Client: My target is the S1 motif domain of small ribosomal subunit protein bS1 from Escherichia coli O157:H7: GAIVTGKVTAVDAKGATVELADGVEGYLRASEASRDRVEDATLVLSVGDEVEAKFTGVDRKNRAISLSVR

The starting design is an antibody Fv: VH: QVQLVQSGAEVKKPGASVKVSCKASGYTFTSYNINWVRQAPGQGLEWMGDIYLKNGVTQYDKKFQGRVTMTRDTSISTAYMELSRLRSDDTAVYYCARKGTRKNTGTSMGVWGQGTTVTVSS VL: DIQMTQSPSFLSASVGDRVTITCRASQGILNRLAWYQQKPEKAPKRLIYAASTLPSGVPSRFSGSGSGTEFTLTISSLQPEDFATYYCQQRFGLTSTFGQGTKLEIK

Computed backbone of the complex, before any changes:
Amino acid sequence: GAIVTGKVTAVDAKGATVELADGVEGYLRASEASRDRVEDATLVLSVGDEVEAKFTGVDRKNRAISLSVR
Amino acid sequence: QVQLVQSGAEVKKPGASVKVSCKASGYTFTSYNINWVRQAPGQGLEWMGDIYLKNGVTQYDKKFQGRVTMTRDTSISTAYMELSRLRSDDTAVYYCARKGTRKNTGTSMGVWGQGTTVTVSS
Amino acid sequence: DIQMTQSPSFLSASVGDRVTITCRASQGILNRLAWYQQKPEKAPKRLIYAASTLPSGVPSRFSGSGSGTEFTLTISSLQPEDFATYYCQQRFGLTSTFGQGTKLEIK
């Protein structure tokens, strides 16, 4: 549940990779990327964007820290 | 004080290339994106693309794909835009601009360079 | 591509007037819209971002509203220094587009 801040380093329709610190990455799924639920993360996120998000666990599919802006 | 200072005016012939530089100061260069926007004489603003300066990832408008290359040299805090196979309708003022990074500001450009005039004529 | 259409393209008004400029998107863009002011031979200056947020240092007579497809920039009491061309800009998706501009002249 902690709030963290990071930078989007990659984005595709499914979600975004977010750098939280050097060598520490989180993953933000498209469904969790904005309050206005979007099918495609690239509609609302771009590489270089800063995001504030909650830590929500481990995303085993993407082998990363799981994040949500919701 | 945050500044973007661009290279000087260029005169080119059709078919040539131009490379415009944009030197940043007063902030952490790699923390932001640089956008490139051009404006032909008497015309509106036209977005060309952007680059995230930490990792070099770019996004180009379809109109310029295949002709534009945006790069950076982080050691001298400088971004570049190169446009190849120039035509007379590429005559314009070319601006670099820093896009904001926060959730609310990350879609807009708050800091702009002074512009670089590129004239393409025979 | 998302087209941004401004109206009017040209506007003549007097000092003290309330001025409204409209920007319409060809599809919904949430609130992902900014407004810029450009004076002759100068770089654009950001006036509004996120449709309605006024950056520090921008005079309070400027305001923005709207979401989805229709957006409005309002100048509540026009000043001589507001003579300029105004542009909206969207960033919904991978790329960005500007409206064609509204040239505001003082009568």

How does it sit?

Consultant: Every structure and binding verdict here comes from computation, not experiment. Numbering is sequential along each chain; binder residues carry VH or VL, and the rest are the target's.

VH Tyr52 and VH Val57 cover Val47, while VH Lys99 forms a salt bridge with Asp49. Hydrogen bonds join VH Ser31 to Lys7, VH Asn33 to Val47, VH Asn55 to Thr9 and VH Thr101 to Glu50. VL holds the helical Thr42, Leu43 and Val44, plus loop residues Asp36 and Ser46. The best design at any point is the template for the next trial.

Client: The first trial is VL L30V+L94F. These leucines touch Asp36 and Thr42, respectively.

Consultant: The pair is predicted to be strongly deleterious. No reliable pose emerges, so contacts cannot explain why.

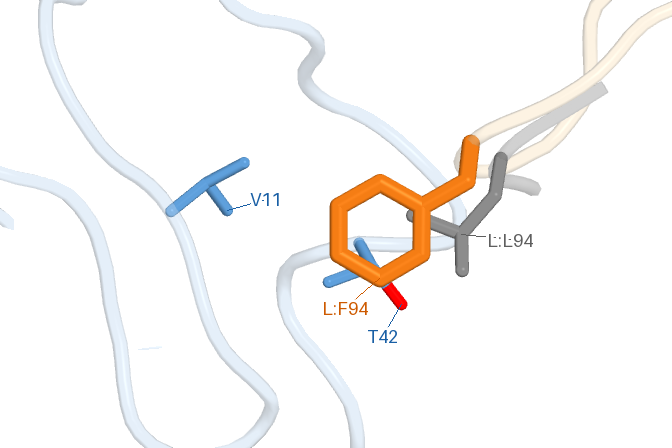
VL L94F near Val11 and Thr42, with the old side chain gray, the new one orange and target residues blue. The close-ups each come from a single predicted structure, whose polar contacts are dashed; the text goes by what most predictions agree on, which may be fewer bonds.

Client: What about VH S31K+K103R with VL L30G+L94V? Both leucines change again, VH Ser31 bonds to Lys7 through its backbone, and VH Lys103 grazes Glu50.

Consultant: Expect it to hurt badly. VH Arg103 gains a salt bridge to Glu52 and VL Val94 a backbone bond to Thr42, but VL Gly30 leaves Asp36 and VL Arg91 loses its bond to Ser46. Those losses may outweigh the gains.

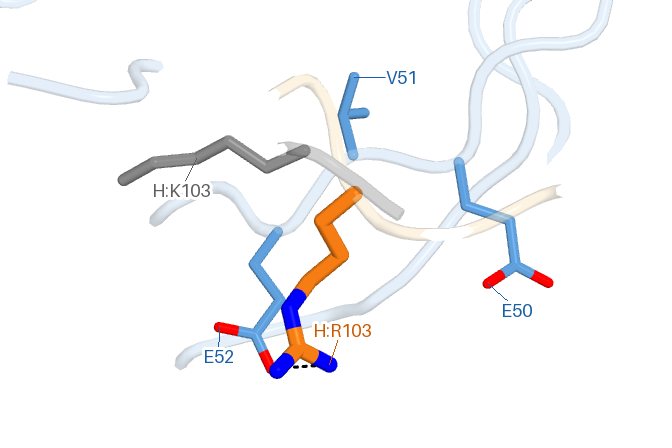
VH K103R with Glu50, Val51 and Glu52.

Client: And VH K54Y+V57S with VL L30N+F92G? VH Lys54 pairs with Glu19 and Asp22; the others touch Val47, Asp36 and Leu43.

Consultant: The predicted effect is sharply negative, with no dependable pose. Stripping hydrophobic cover from Val47 and Leu43 could contribute.

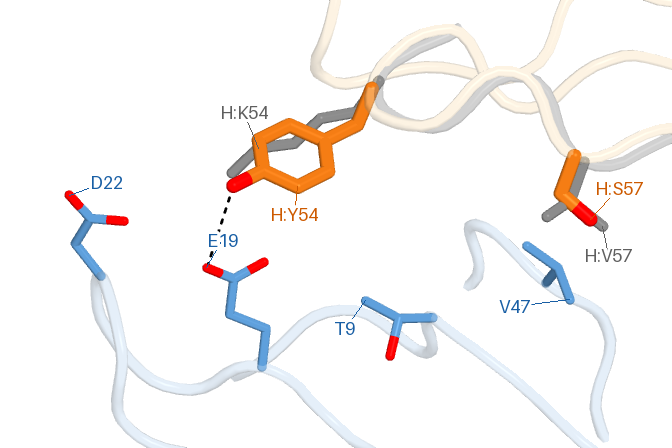
VH K54Y+V57S with Thr9, Glu19, Asp22 and Val47.

Client: VL L30P+R32N changes the Asp36 contact and an arginine that lies against Val44, bonding to its backbone.

Consultant: This is predicted to diminish binding greatly. Neither new residue keeps a lasting contact, suggesting that CDR-L1 needs the reach of longer side chains.

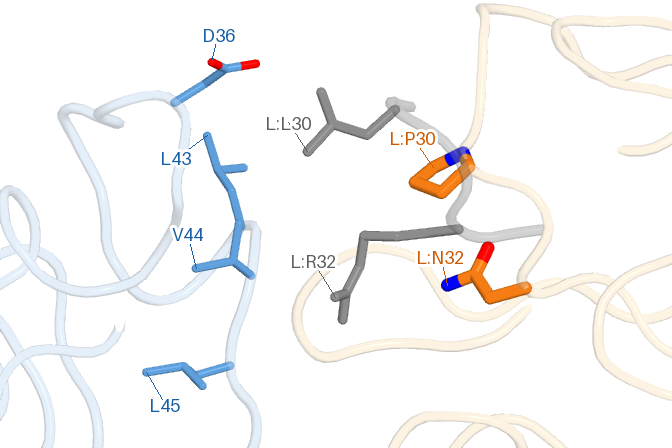
VL L30P+R32N with Asp36, Leu43, Val44 and Leu45.

Client: How about VH K103A with VL F92Y? The lysine brushes Glu50, and the phenylalanine rests on Leu43.

Consultant: That is predicted to be beneficial, and it becomes the template. VH Ala103 nestles against Asp49 and bonds backbone to backbone with Glu50, while VL Tyr92 still covers Leu43. The smaller residue may let CDR-H3 approach the target strand, though either substitution could be responsible.

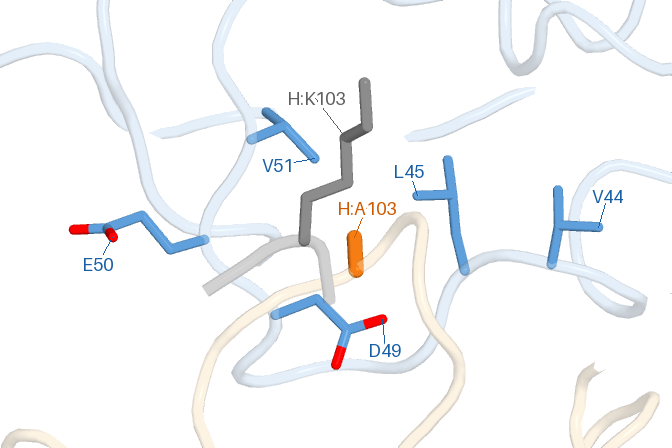
VH K103A with Val44, Leu45, Asp49, Glu50 and Val51.

Client: Next is VH S31E+K99Q+T101Y+N104G. The first three engage Lys7, Asp49 and Glu50; VH Asn104 has no stable partner.

Consultant: The set is predicted to be harmful. The Lys7 bond survives, but the Asp49 salt bridge and the backbone bond from VH position 101 to Glu50 fade to glancing contacts, which probably explains the cost.

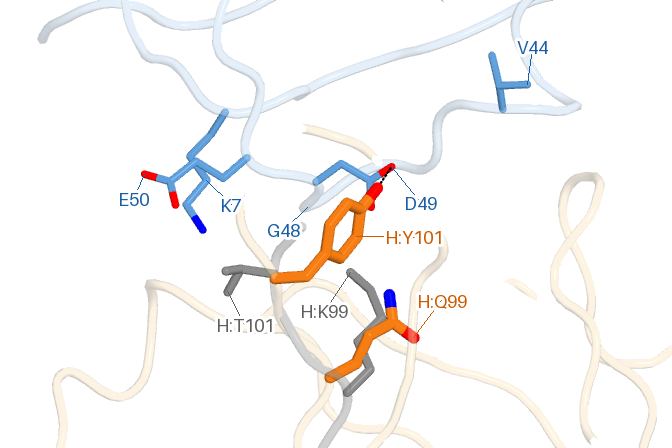
VH K99Q+T101Y with Lys7, Asp49 and Glu50.

Client: What of VH K99Q with VL L94Y, at the Asp49 salt bridge and the Thr42 contact?

Consultant: Predicted binding diminishes steeply. VL Tyr94 still meets Thr42, but VH Gln99 hardly reaches Asp49. Both trials with this glutamine fare poorly, suggesting that the charge matters, although neither isolates it.

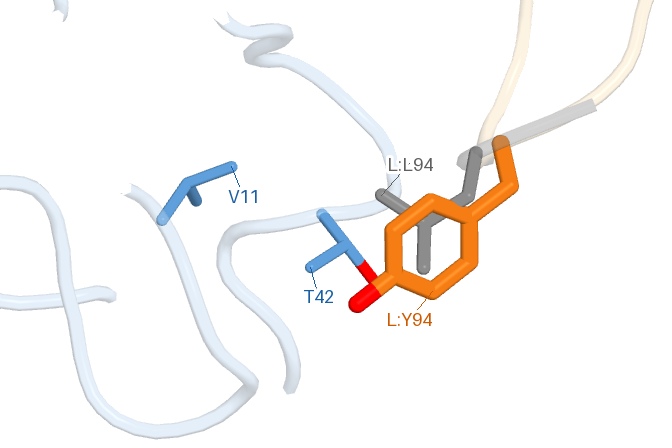
VL L94Y with Val11 and Thr42.

Client: VH N55H+A103L replaces residues bonded to the backbones of Thr9 and Glu50.

Consultant: It is expected to hurt. VH His55 touches Thr9 and bonds to Glu19, while VH Leu103 only skims Glu50. The new bond apparently cannot replace the two lost to the target backbone.

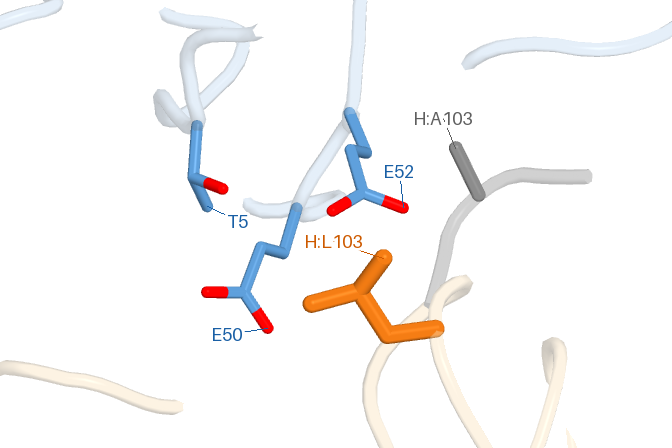
VH A103L with Thr5, Glu50 and Glu52, the old binder superposed on the new pose.

Client: And VH V57E+A103H? The valine covers Val47; the alanine meets Asp49 and Glu50.

Consultant: This one is predicted to be very harmful. Yet VH His103 keeps the Glu50 bond and adds Ala33, Leu45 and Val51, and VH Glu57 still touches Val47. Contacts alone do not explain it; placing a charge against hydrophobic Val47 may be costly.

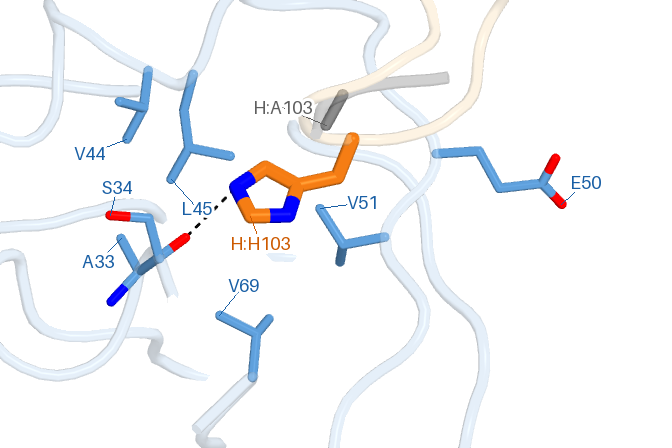
VH A103H with Ala33, Leu45, Glu50 and Val51.

Client: In VL R91N+G93L, the old arginine bonds to Ser46 and the glycine to the Leu43 backbone.

Consultant: The predicted effect is strongly negative, leaving no trustworthy pose. Leucine might crowd the close backbone approach that glycine allows.

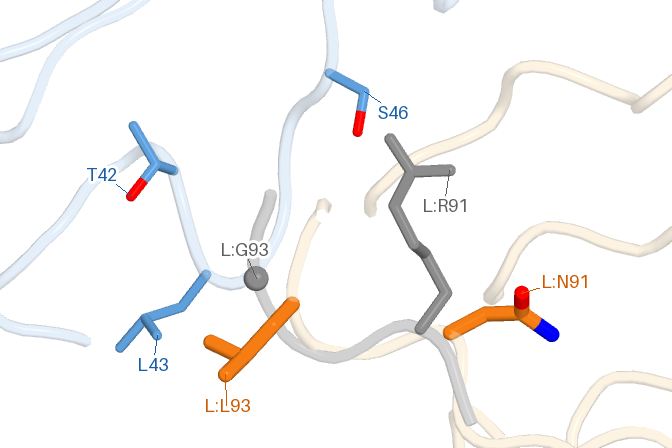
VL R91N+G93L with Thr42, Leu43 and Ser46, superposed on the template's pose.

Client: What if VL L30Y+R91Y puts aromatics at the Asp36 and Ser46 contacts?

Consultant: They are expected to hurt severely. The placement is uncertain, so crowding by the rings is only a guess.

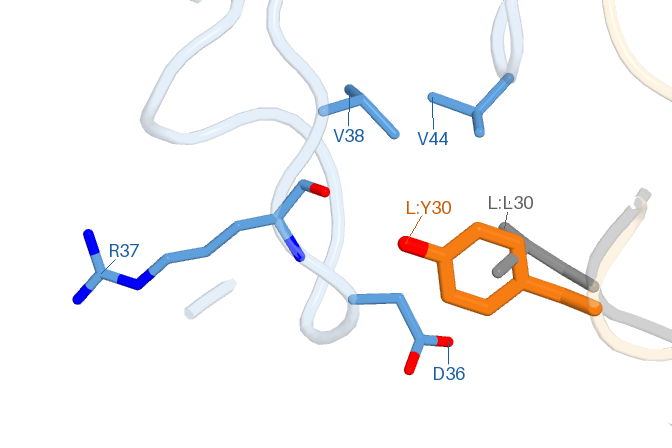
VL L30Y with Asp36, Arg37, Val38 and Val44, superposed on the template's pose.

Client: Consider VH S31G+R102K with VL L30T+Y92W. In order, the old residues bond to Lys7, graze Glu50, and touch Asp36 and Leu43.

Consultant: Together they are predicted to be deleterious. The Lys7 bond stays, VH Lys102 forms a salt bridge with Glu50 and VL Trp92 adds Val44. However, VL Thr30 nearly loses Asp36, a possible cause.

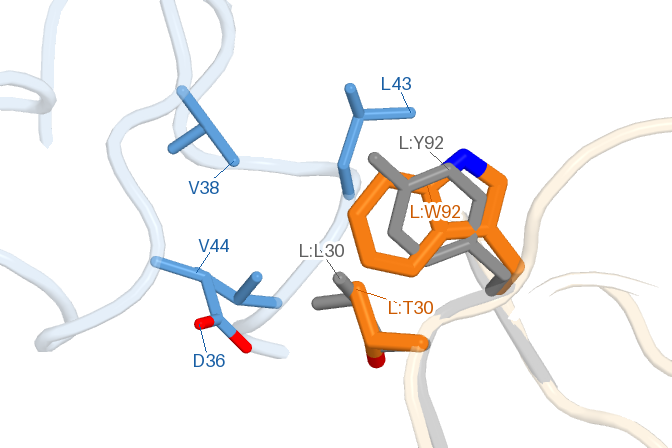
VL L30T+Y92W with Asp36, Val38, Leu43 and Val44.

Client: How does VH N104Y with VL R91K fare? The asparagine lacks a steady partner; the arginine bonds to Ser46.

Consultant: It is predicted to boost binding, and both substitutions enter the template. VL Lys91 keeps the Ser46 bond. VH Tyr104 bonds to the Ala33 backbone and lies against Ala33, Val44 and Leu45. A ring with a hydroxyl plausibly suits this hydrophobic patch with its accessible backbone, though its effect is not isolated.

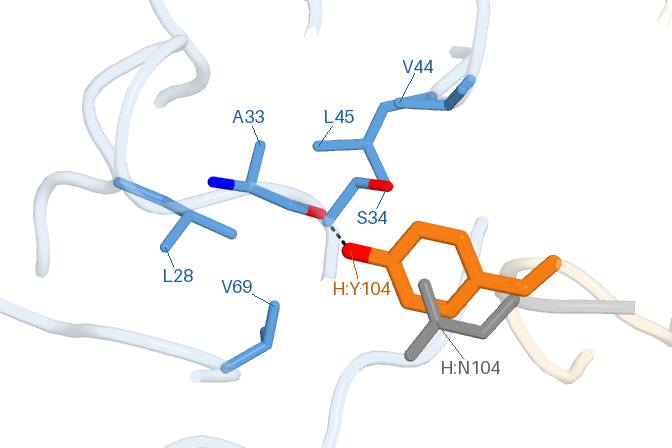
VH N104Y with Ala33, Val44, Leu45 and Val69.

Client: Then VH L53P+K54G+R102S+T107P? The lysine now pairs with Glu19, the arginine brushes Glu50, and the other two make no regular contact.

Consultant: The predicted effect is positive, making this the template. The Glu19 salt bridge goes, VH Tyr52 gains Lys7, and VH Tyr104 trades Val44 for Val51. Neither proline holds the target, so the gain may come from loop shape or stiffness.

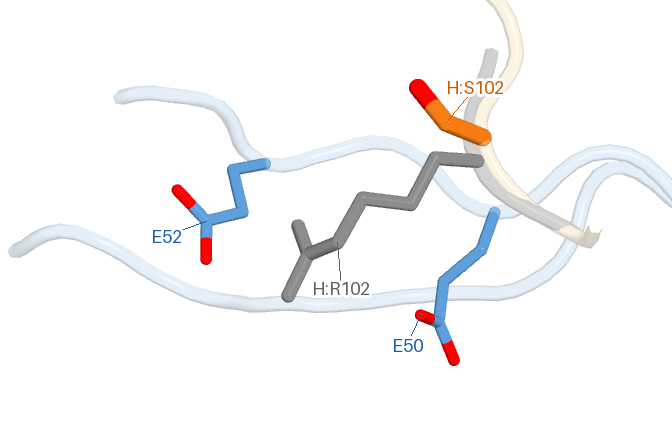
VH R102S with Glu50 and Glu52.

Client: VH S31G with VL G93F alters residues whose backbones bond to Lys7 and Leu43.

Consultant: That is predicted to be highly deleterious, without a credible pose. VH Gly31 keeps its bond in an earlier trial, so suspicion falls on VL Phe93.

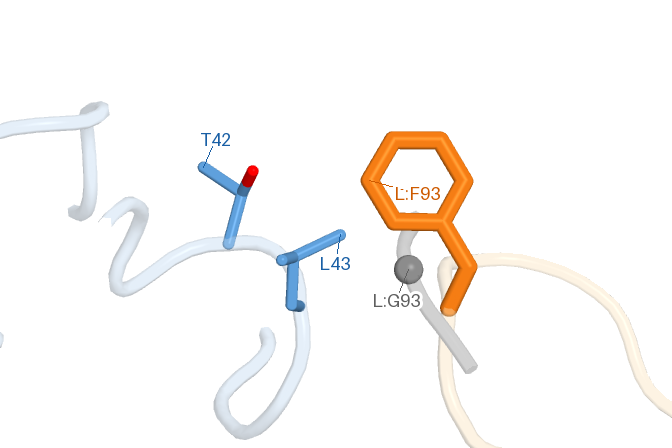
VL G93F with Thr42 and Leu43.

Client: What about VH Y52D+S102Y+Y104I with VL Y92V? VH Tyr52 covers Lys7, Val47 and Gly48, VH Ser102 skims Asp49 and Glu50, VH Tyr104 occupies the Ala33 patch, and VL Tyr92 covers Leu43.

Consultant: Binding is predicted to diminish drastically, and no pose is convincing. Removing three aromatic rings probably sacrifices too much packing.

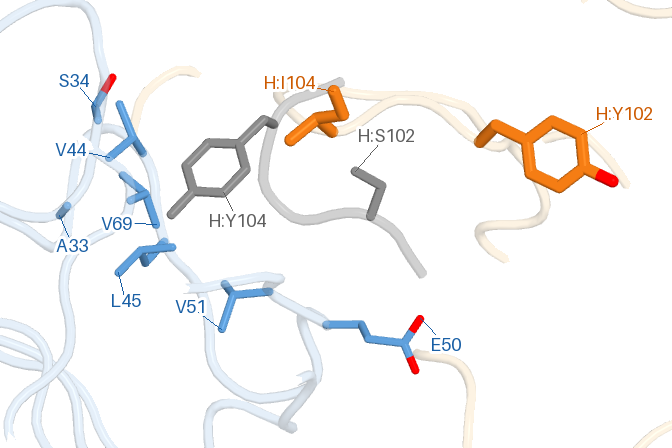
VH S102Y+Y104I with Ala33, Leu45, Glu50, Val51 and Val69, superposed on the template's pose.

Client: And VH V57I with VL L30H+Y92D+G93S? The first two touch Val47 and Asp36, the others Leu43.

Consultant: These are expected to hurt greatly. The pose is unresolved, but a charge beside Leu43 and the loss of glycine are both plausible causes.

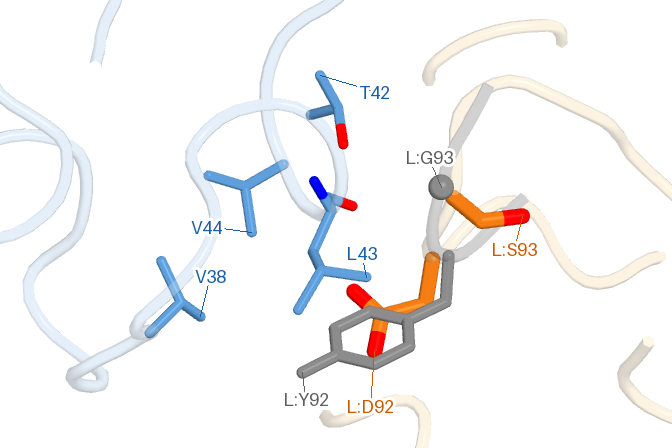
VL Y92D+G93S with Val38, Thr42, Leu43 and Val44, superposed on the template's pose.

Client: Which design comes out best?

Consultant: The one carrying VH L53P+K54G+R102S+K103A+N104Y+T107P and VL R91K+F92Y, with a confidently modelled interface and far better predicted binding than the start: VH: QVQLVQSGAEVKKPGASVKVSCKASGYTFTSYNINWVRQAPGQGLEWMGDIYPGNGVTQYDKKFQGRVTMTRDTSISTAYMELSRLRSDDTAVYYCARKGTSAYTGPSMGVWGQGTTVTVSS VL: DIQMTQSPSFLSASVGDRVTITCRASQGILNRLAWYQQKPEKAPKRLIYAASTLPSGVPSRFSGSGSGTEFTLTISSLQPEDFATYYCQQKYGLTSTFGQGTKLEIK

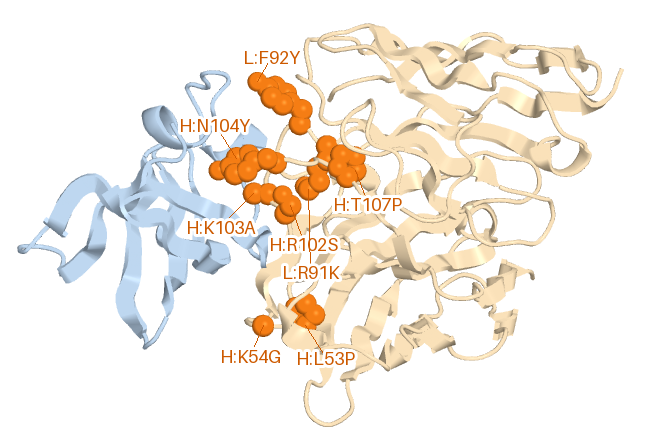
The final complex, with the target pale blue, the binder pale orange and side chains that differ from the start as orange spheres.

Client: So what does this target want?

Consultant: The predictions favor aromatics on its hydrophobic patches: VH Tyr52 over Val47, VL Tyr92 over Leu43, and VH Tyr104 among Ala33, Leu45, Val51 and Val69. They also favor a positive VH Lys99 opposite Asp49, hydrogen bonds to the target backbone from VH Asn33, VH Asn55 and VH Thr101, and small residues where backbones meet, at VH Ala103 and VL Gly93. Aliphatic VH Val57, VL Leu30 and VL Leu94, with the long VL Arg32, complete the packing.

Because the substitutions come in groups, each preference is an inference. Still, the predictions argue against replacing VL Leu30, enlarging VL Gly93, neutralizing VH Lys99 or VL position 91, and putting acidic side chains against Val47 or Leu43.